Mutating a minibinder against a NUDIX hydrolase

The target was a NUDIX hydrolase from Chitinophagaceae.

Target sequence: MKKQSAGILPYKLVKGKPFFFIGHPGGPYYRNKDVGFWSIVKGEMDEGEEPLPAAIREFKEETGVDITGAFIPLTSVKQKSGKLVHVWAIEQDFATDNIKSNTFTLEWPPRSGKMVEFPEMDKLEWFDQATTLLKLIPGQIPFVHELLAYIKANH

Starting binder sequence: MLLEFYKSLNRKQQLFLLDLIRLMYEGNDDKAYERAKKYGITEEEAEKIIEIVQEELHDHPSEVSKFLN

Predicted complex (target, then binder):
């Protein structure tokens, strides 16, 4: 069975305008990548894990934040691999100055014998609507459009 | 997951995938479609392979890097 991913998309309203919390992946490939490369904070589900608990766990691993509250389910998206991505939104504000991401290790440069540690997310920021849509991986844009419709209907 | 996908590909596609990963880490992935053409890979095939490798880079960067070694 193909693995599934789960993530959390926090939003907040600042003077009635929505801001979204997204991250930039770490590692040598992404160093000079920006527009279209930012991601909702997400990760793969463990075997037997339910999607929302996985999303909360991954959010903690990537940000250090224990996120709780009234989660809003968004429509899942299928990636080209066939892997399903589940996302919950939540209206919440939190400080970003103590955020710490887990790390991963690569042999870098290739074939060097050197193992180098990189953060899974090297930047985590709040962006307004236009900036979020510009920076986000195109395949994740539908999550933001659905959330915007929800915000309009409920605020 | 990347290894399983790689094994499912034909020879031309496998060679393209390996070269793609090198291009990506060299910062030359803008040349991916030009390189696909040289292997006889259609744009549609290349797009799918590129997107799957990018998914794996996001989720499993260590596994992708093994294809360089």

All structures and binding effects described here came from computation, not from measurement.

The first step changed binder Lys48 to Arg, Ile52 to Tyr and Asn69 to Gln. Taken together, these mutations appeared neutral for predicted binding, so the starting design remained the reference, the best design so far and the basis for the next step. Tyr52 lay against target Lys3 and Ser81 instead of Lys80 and Ser81, Arg48 only grazed the target, and Gln69 lost a hydrogen bond to the target's Arg111 backbone. Binder Glu55 lost its backbone bonds too, but Glu47 and Glu51 gained polar contacts that may have compensated.

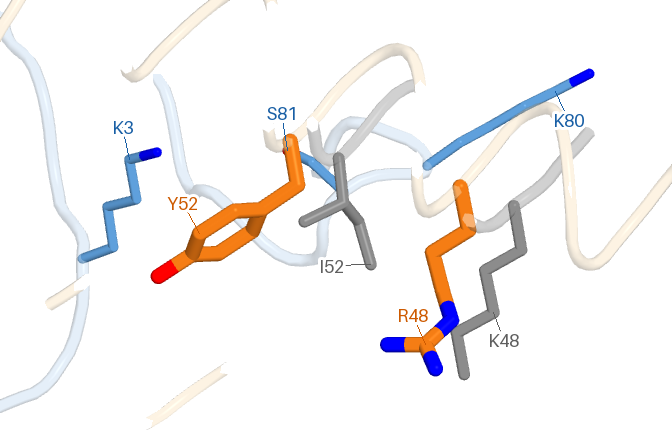
Ile52 to Tyr and Lys48 to Arg, with old side chains gray, new ones orange, and target Lys3, Lys80 and Ser81 blue. In every panel, a dashed line is a polar contact in that particular model; only those that persist from model to model count as bonds in the text.

Step two shortened Glu51 to Asp: predicted binding held steady versus the reference, and the mutation was not kept. This helix 4 residue still rested against target Lys80 but no longer formed a salt bridge with it, suggesting that the charge pair contributed little.

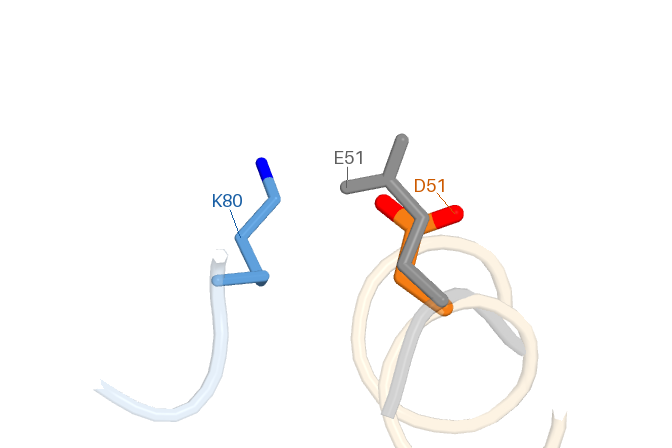
Glu51 to Asp beside target Lys80.

After Ile52 to Tyr alone, computed binding to the target was greatly reduced. Isoleucine had fitted against target Lys80 and Ser81, whereas tyrosine kept only Ser81. The large ring may have suited this spot poorly, and the companion mutations in the first step had apparently offset its cost.

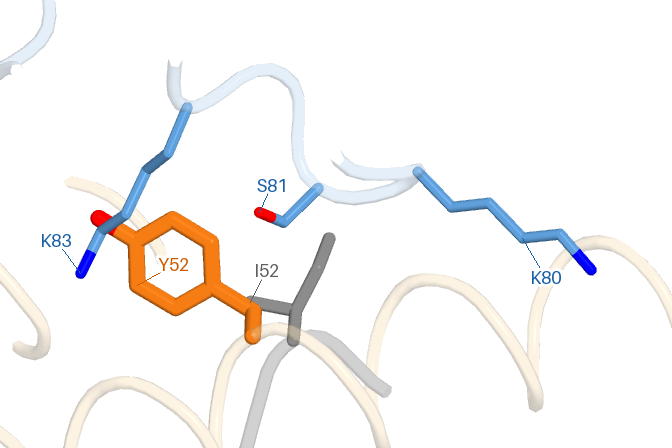
Ile52 to Tyr near target Lys80, Ser81 and Lys83.

With Glu55 to Gln, also in helix 4, predicted binding worsened sharply. Glutamate had made hydrogen bonds to the backbone of target Lys80 and Ser81 and to the Ser81 side chain. Glutamine retained only the packing against target Gln79. The two residues are similar in size, so this target loop probably favored the carboxylate, which accepts hydrogen bonds at both oxygens.

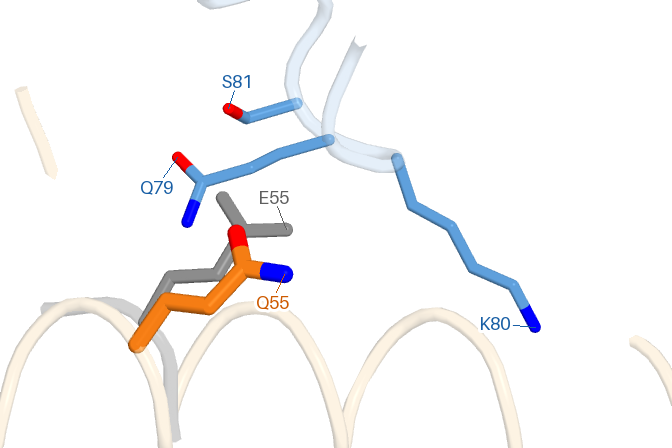
Glu55 to Gln with target Gln79, Lys80 and Ser81.

Step five combined Met1 to Glu, Ile41 to Val and His58 to Leu. Relative to the reference, these made the modelled interaction stronger, and the variant became the new reference. In helix 4, Leu58 kept histidine's packing against target Pro25 and Ser39 while giving up the Lys42 contact and hydrogen bonds to Ser39 and Tyr30. Val41 made no lasting contact, and Glu1 sat near the like-charged target Glu44. A better nonpolar fit at position 58 was plausible, but no mutation was isolated.

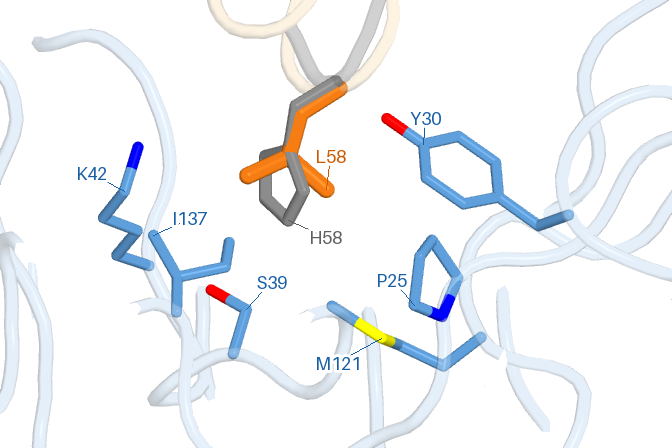
His58 to Leu among target Pro25, Tyr30, Ser39, Lys42, Met121 and Ile137.

Taken on its own, Tyr25 to His in helix 2 appeared to disfavor predicted binding. The smaller ring stayed on target Trp108 but exchanged Pro28 for Pro110, and binder Asp29 and Gln54 both lost hydrogen bonds to target Tyr29. Tyrosine may have both covered this nonpolar patch better and helped to position the contacts nearby.

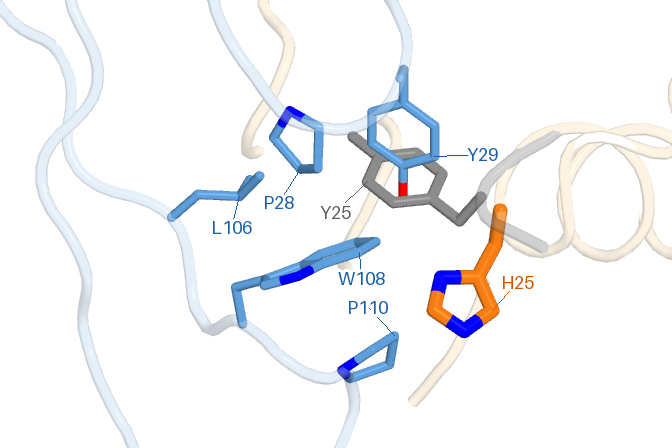
Tyr25 to His with target Pro28, Tyr29, Leu106, Trp108 and Pro110.

Next came Glu1 to Ala, Met24 to Trp and Gln54 to His: computed binding deteriorated greatly versus the reference. Ala1 had no stable partner. Trp24 reached beyond target Tyr29 to Lys33 and Phe37, while His54 moved its hydrogen bond from target Tyr29 to Tyr30 and touched Phe37 and Ile137. Binder Asp29 lost its hold on target Tyr29, so the added rings may have disturbed a better arrangement despite their new contacts.

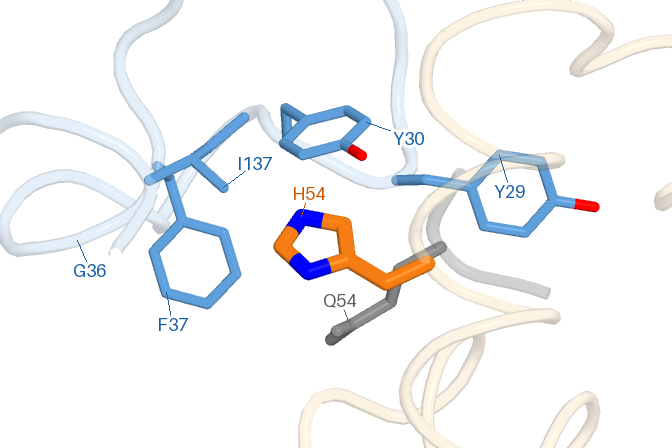
Gln54 to His near target Tyr29, Tyr30, Phe37 and Ile137.

After Glu1 to Gly, Asp59 to His and Ser65 to Glu, binding was predicted to be reduced. Asp59, in helix 4, had formed salt bridges with target Lys42 and Lys83. Histidine instead hydrogen bonded to Lys42 and lay along target residues 42 to 44. Glu65 gained a bond to the target's Glu107 backbone, and Gly1 made no regular contact. The loss could not be assigned to any one mutation.

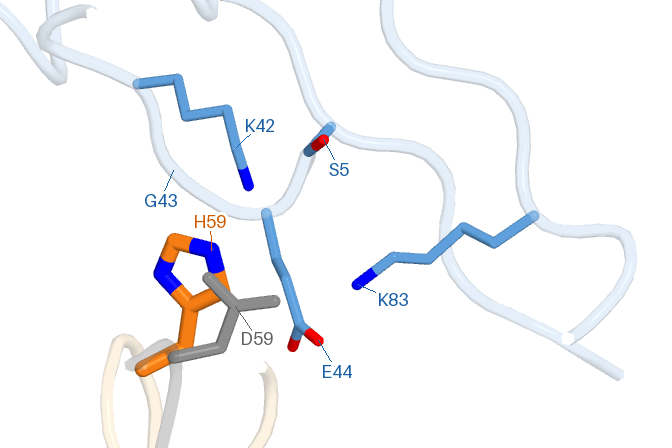
Asp59 to His with target Lys42, Gly43, Glu44 and Lys83.

With Asp59 to Arg, modelled binding worsened severely. Aspartate had sat close to the negative target Glu44, and arginine turned that mismatch into a salt bridge. However, it gave up both lysine bridges and brought a positive charge near target Lys83, while binder Glu55 lost its bonds to the target's Lys80 and Ser81 backbone. Charge and bulk may both have contributed.

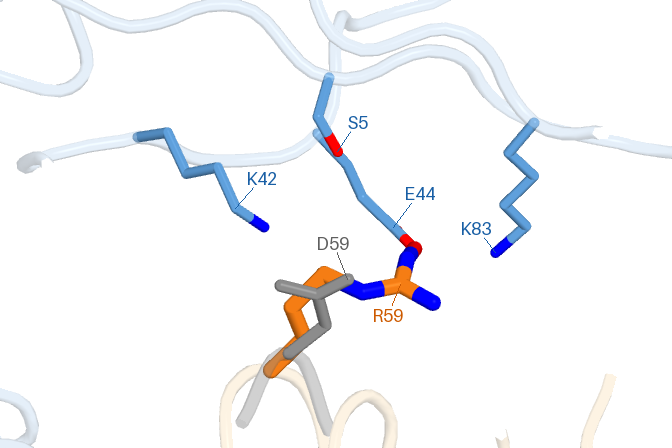
Asp59 to Arg with target Lys42, Glu44 and Lys83.

Relative to the reference, Asp59 to Tyr made the predicted interaction weaker. Tyrosine replaced the salt bridges with a hydrogen bond to target Lys42 and packing against Gly43 and Glu44. Contacts with target Lys80 shifted from binder Ile52 and Glu55 toward Glu47, Lys48 and Glu51, as though helix 4 had adjusted to accommodate the ring.

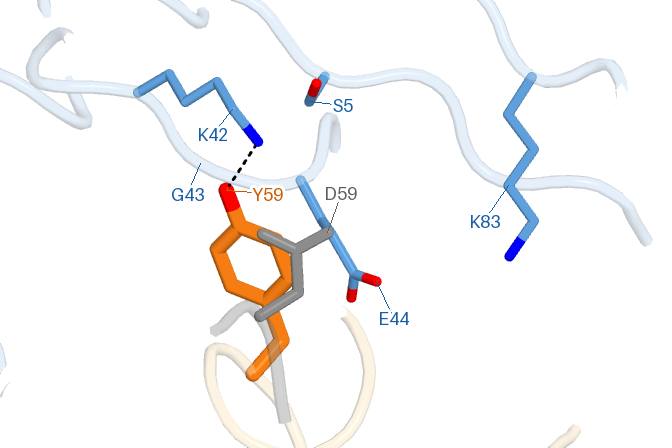
Asp59 to Tyr beside target Lys42, Gly43, Glu44 and Lys83.

By itself, Ser62 to Ala in helix 5 appeared neutral for computed binding and was not carried forward. Removing the hydroxyl removed a hydrogen bond to the backbone of target Thr105, leaving only a glancing contact. That bond seemed dispensable.

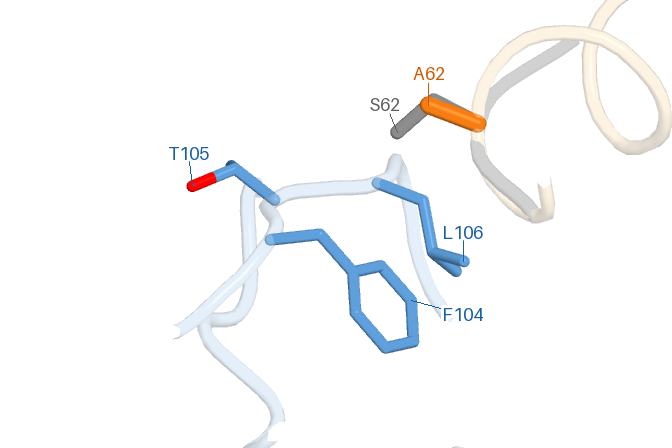
Ser62 to Ala near target Phe104, Thr105 and Leu106.

Step twelve changed Asp29 to Pro, Ile52 to Glu and Glu55 to Lys: predicted binding fell far below that of the reference. The variant could not be placed reliably on the target, so its contacts were unknown. In the reference, binder Asp29 engaged target Tyr29 and Lys33, while Ile52 and Glu55 held target Lys80 and Ser81. Altering both patches, with a charge reversal beside Lys80, may have been too disruptive.

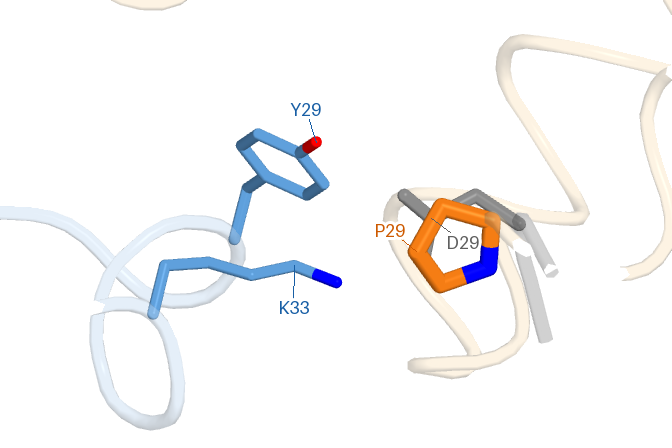
Asp29 to Pro near target Tyr29 and Lys33, with the variant superimposed on the reference pose.

After Asp59 to Leu, predicted binding was essentially unchanged, and the reference stood. Leucine settled against target Gly43 and Glu44 with neither salt bridge, so those bridges appeared replaceable. Their loss alone therefore could not explain the arginine and tyrosine results, which more likely reflected size, shape or positive charge.

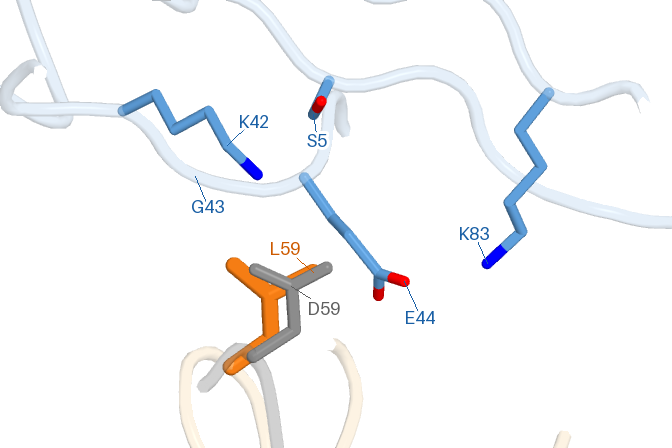
Asp59 to Leu with target Lys42, Gly43, Glu44 and Lys83.

With Met24 to Val in helix 2, computed binding worsened greatly. Both side chains touched target Tyr29, but with valine, binder Asp29 lost its hydrogen bond and packing there, and binder Tyr25 moved from target Pro28 to Pro110. The long, flexible methionine probably supported this cluster in a way that a short, branched residue could not.

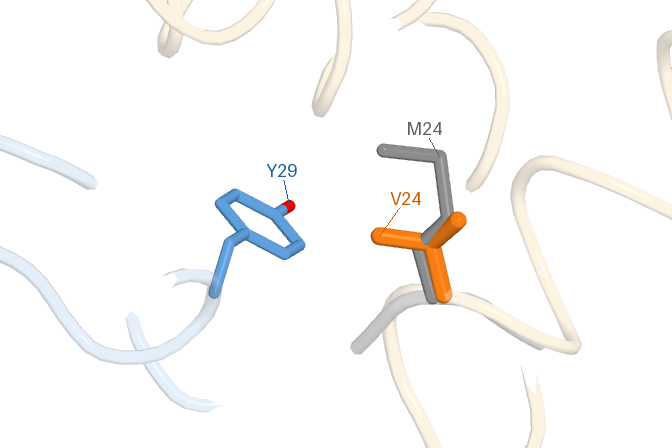
Met24 to Val against target Tyr29.

Relative to the reference, Glu1 to Asp, Ile52 to Glu and Leu58 to Met made the modelled interaction neither stronger nor weaker, and they were not retained. Met58 reached target Tyr30 and Ile137 as well as Pro25, Glu52 kept only target Ser81, and Asp1 had no consistent contact. Gains and losses may have cancelled, or each mutation may have mattered little.

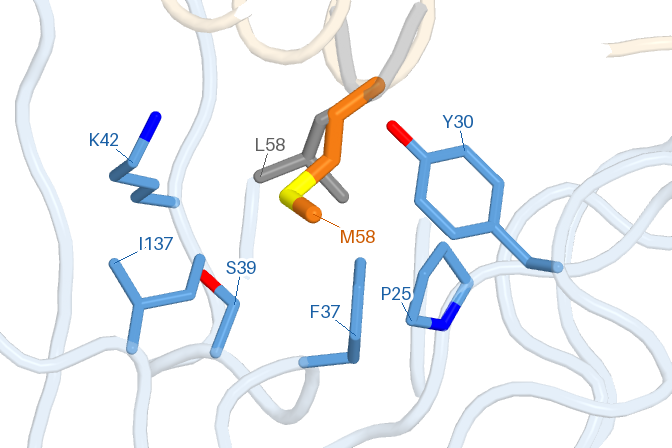
Leu58 to Met among target Pro25, Tyr30, Phe37, Ser39, Lys42 and Ile137.

Taken on its own, Gly27 to His appeared to favor predicted binding, and this variant became the reference. The glycine, in a binder loop, had made no lasting contact. Histidine lay against target Tyr29, Arg31 and Asn32 and formed hydrogen bonds to Asn32 and the Pro28 backbone. A ring able both to pack and to hydrogen bond seemed well suited to this partly polar surface, although binder Leu57 lost its contacts with target Tyr29 and Tyr30.

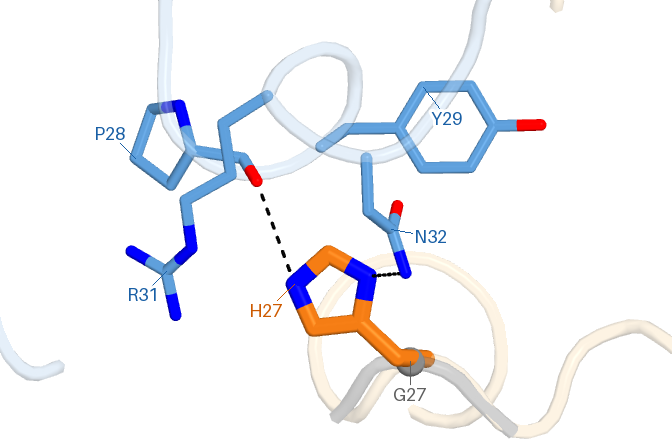
Gly27 to His with target Pro28, Tyr29, Arg31 and Asn32.

Step seventeen changed Ser65 to Ala in helix 5: computed binding deteriorated versus the new reference. Serine had only brushed target Leu106 and Glu107, whereas alanine packed against Leu106. Other contacts came and went across the interface, and they offered no clear explanation for the loss.

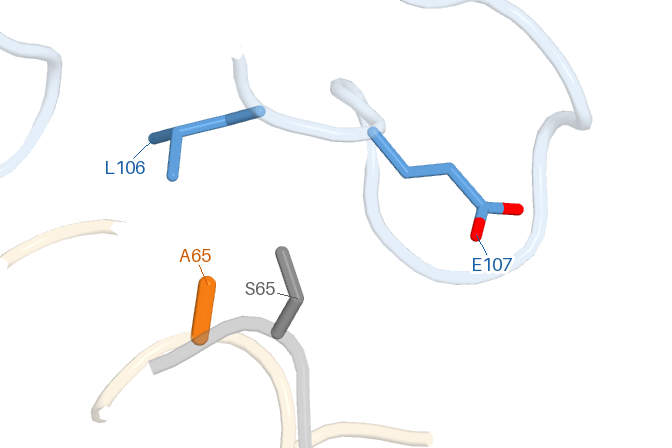
Ser65 to Ala beside target Leu106 and Glu107.

After Asp29 to Glu, Gln54 to His and Leu58 to Met, predicted binding to the target was reduced. Glu29 kept the salt bridge to target Lys33 but lost the hydrogen bond to Tyr29. His54 and Met58 both gained packing around target Tyr30, while binder His27 lost contacts with target Pro28, Tyr29 and Asn32. Together, the mutations may have unsettled the loop carrying His27.

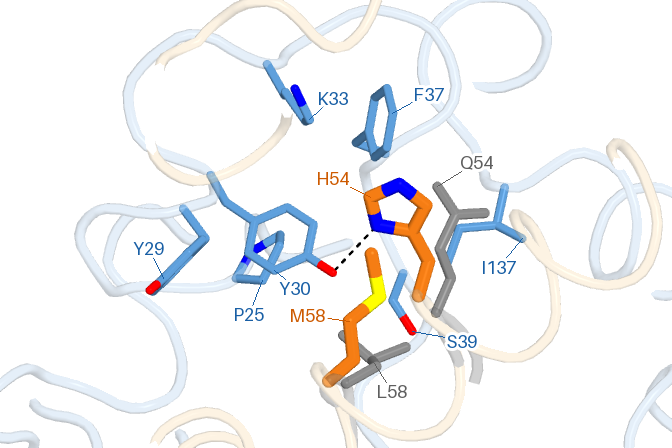
Leu58 to Met and Gln54 to His near target Pro25, Tyr29, Tyr30, Lys33, Phe37 and Ile137.

With Ile52 to Tyr, now made in the reference containing His27, modelled binding worsened greatly. Tyrosine again kept target Ser81 and lost Lys80, and binder Glu55 lost its bonds to the backbone of both. A new salt bridge from binder Glu47 to target Lys80 evidently did not compensate. The similar result in two backgrounds supported a poor fit for tyrosine as a lone mutation.

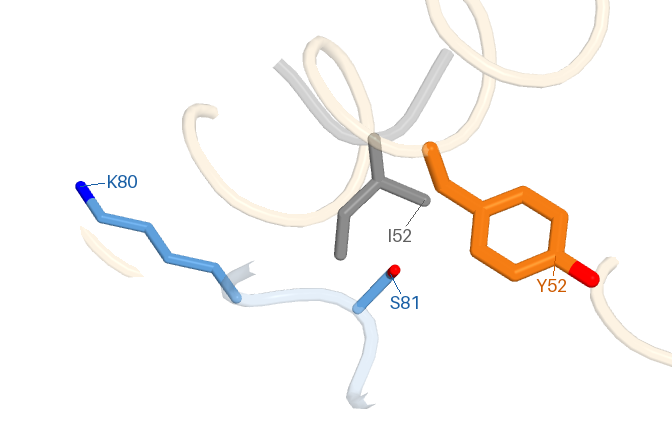
Ile52 to Tyr beside target Lys80 and Ser81.

The best design overall came from step sixteen and carried Met1 to Glu, Gly27 to His, Ile41 to Val and His58 to Leu. Its predicted binding was far better than that of the starting design, and its interface was modelled with confidence.

Final binder sequence: ELLEFYKSLNRKQQLFLLDLIRLMYEHNDDKAYERAKKYGVTEEEAEKIIEIVQEELLDHPSEVSKFLN

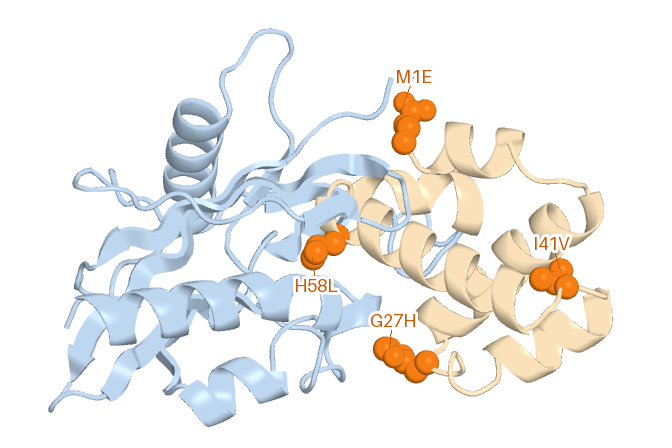
The final complex, with the target pale blue, the binder pale orange and side chains that differ from the start as orange spheres.

The predictions favored a binder that surrounded target Tyr29 and its neighbors. This took a flexible Met24, an aromatic Tyr25 reaching target Pro28 and Trp108, a His27 bonding to target Pro28 and Asn32, and a short, acidic Asp29 linking target Tyr29 and Lys33. His27 was the only gain traced to a single mutation, and every variant that lost the hydrogen bond from Asp29 to target Tyr29 fared worse.

Along helix 4, the predictions favored a compact, nonpolar Ile52 and the carboxylate of Glu55 against target Lys80 and Ser81. A nonpolar residue at position 58 suited target Pro25, although it was only tested in combination. Position 59 accepted aspartate or leucine. In helix 5, serine was preferred to alanine at position 65, for unclear reasons, while the Ser62 hydrogen bond seemed optional, as did the Glu51 salt bridge in helix 4.

The single mutations to avoid, by these predictions, were valine at 24, histidine at 25, tyrosine at 52, glutamine at 55, arginine or tyrosine at 59 and alanine at 65. Extra contacts from larger side chains often came with lost contacts nearby, and the clearest predicted gain came from a loop position that had previously made no steady contact.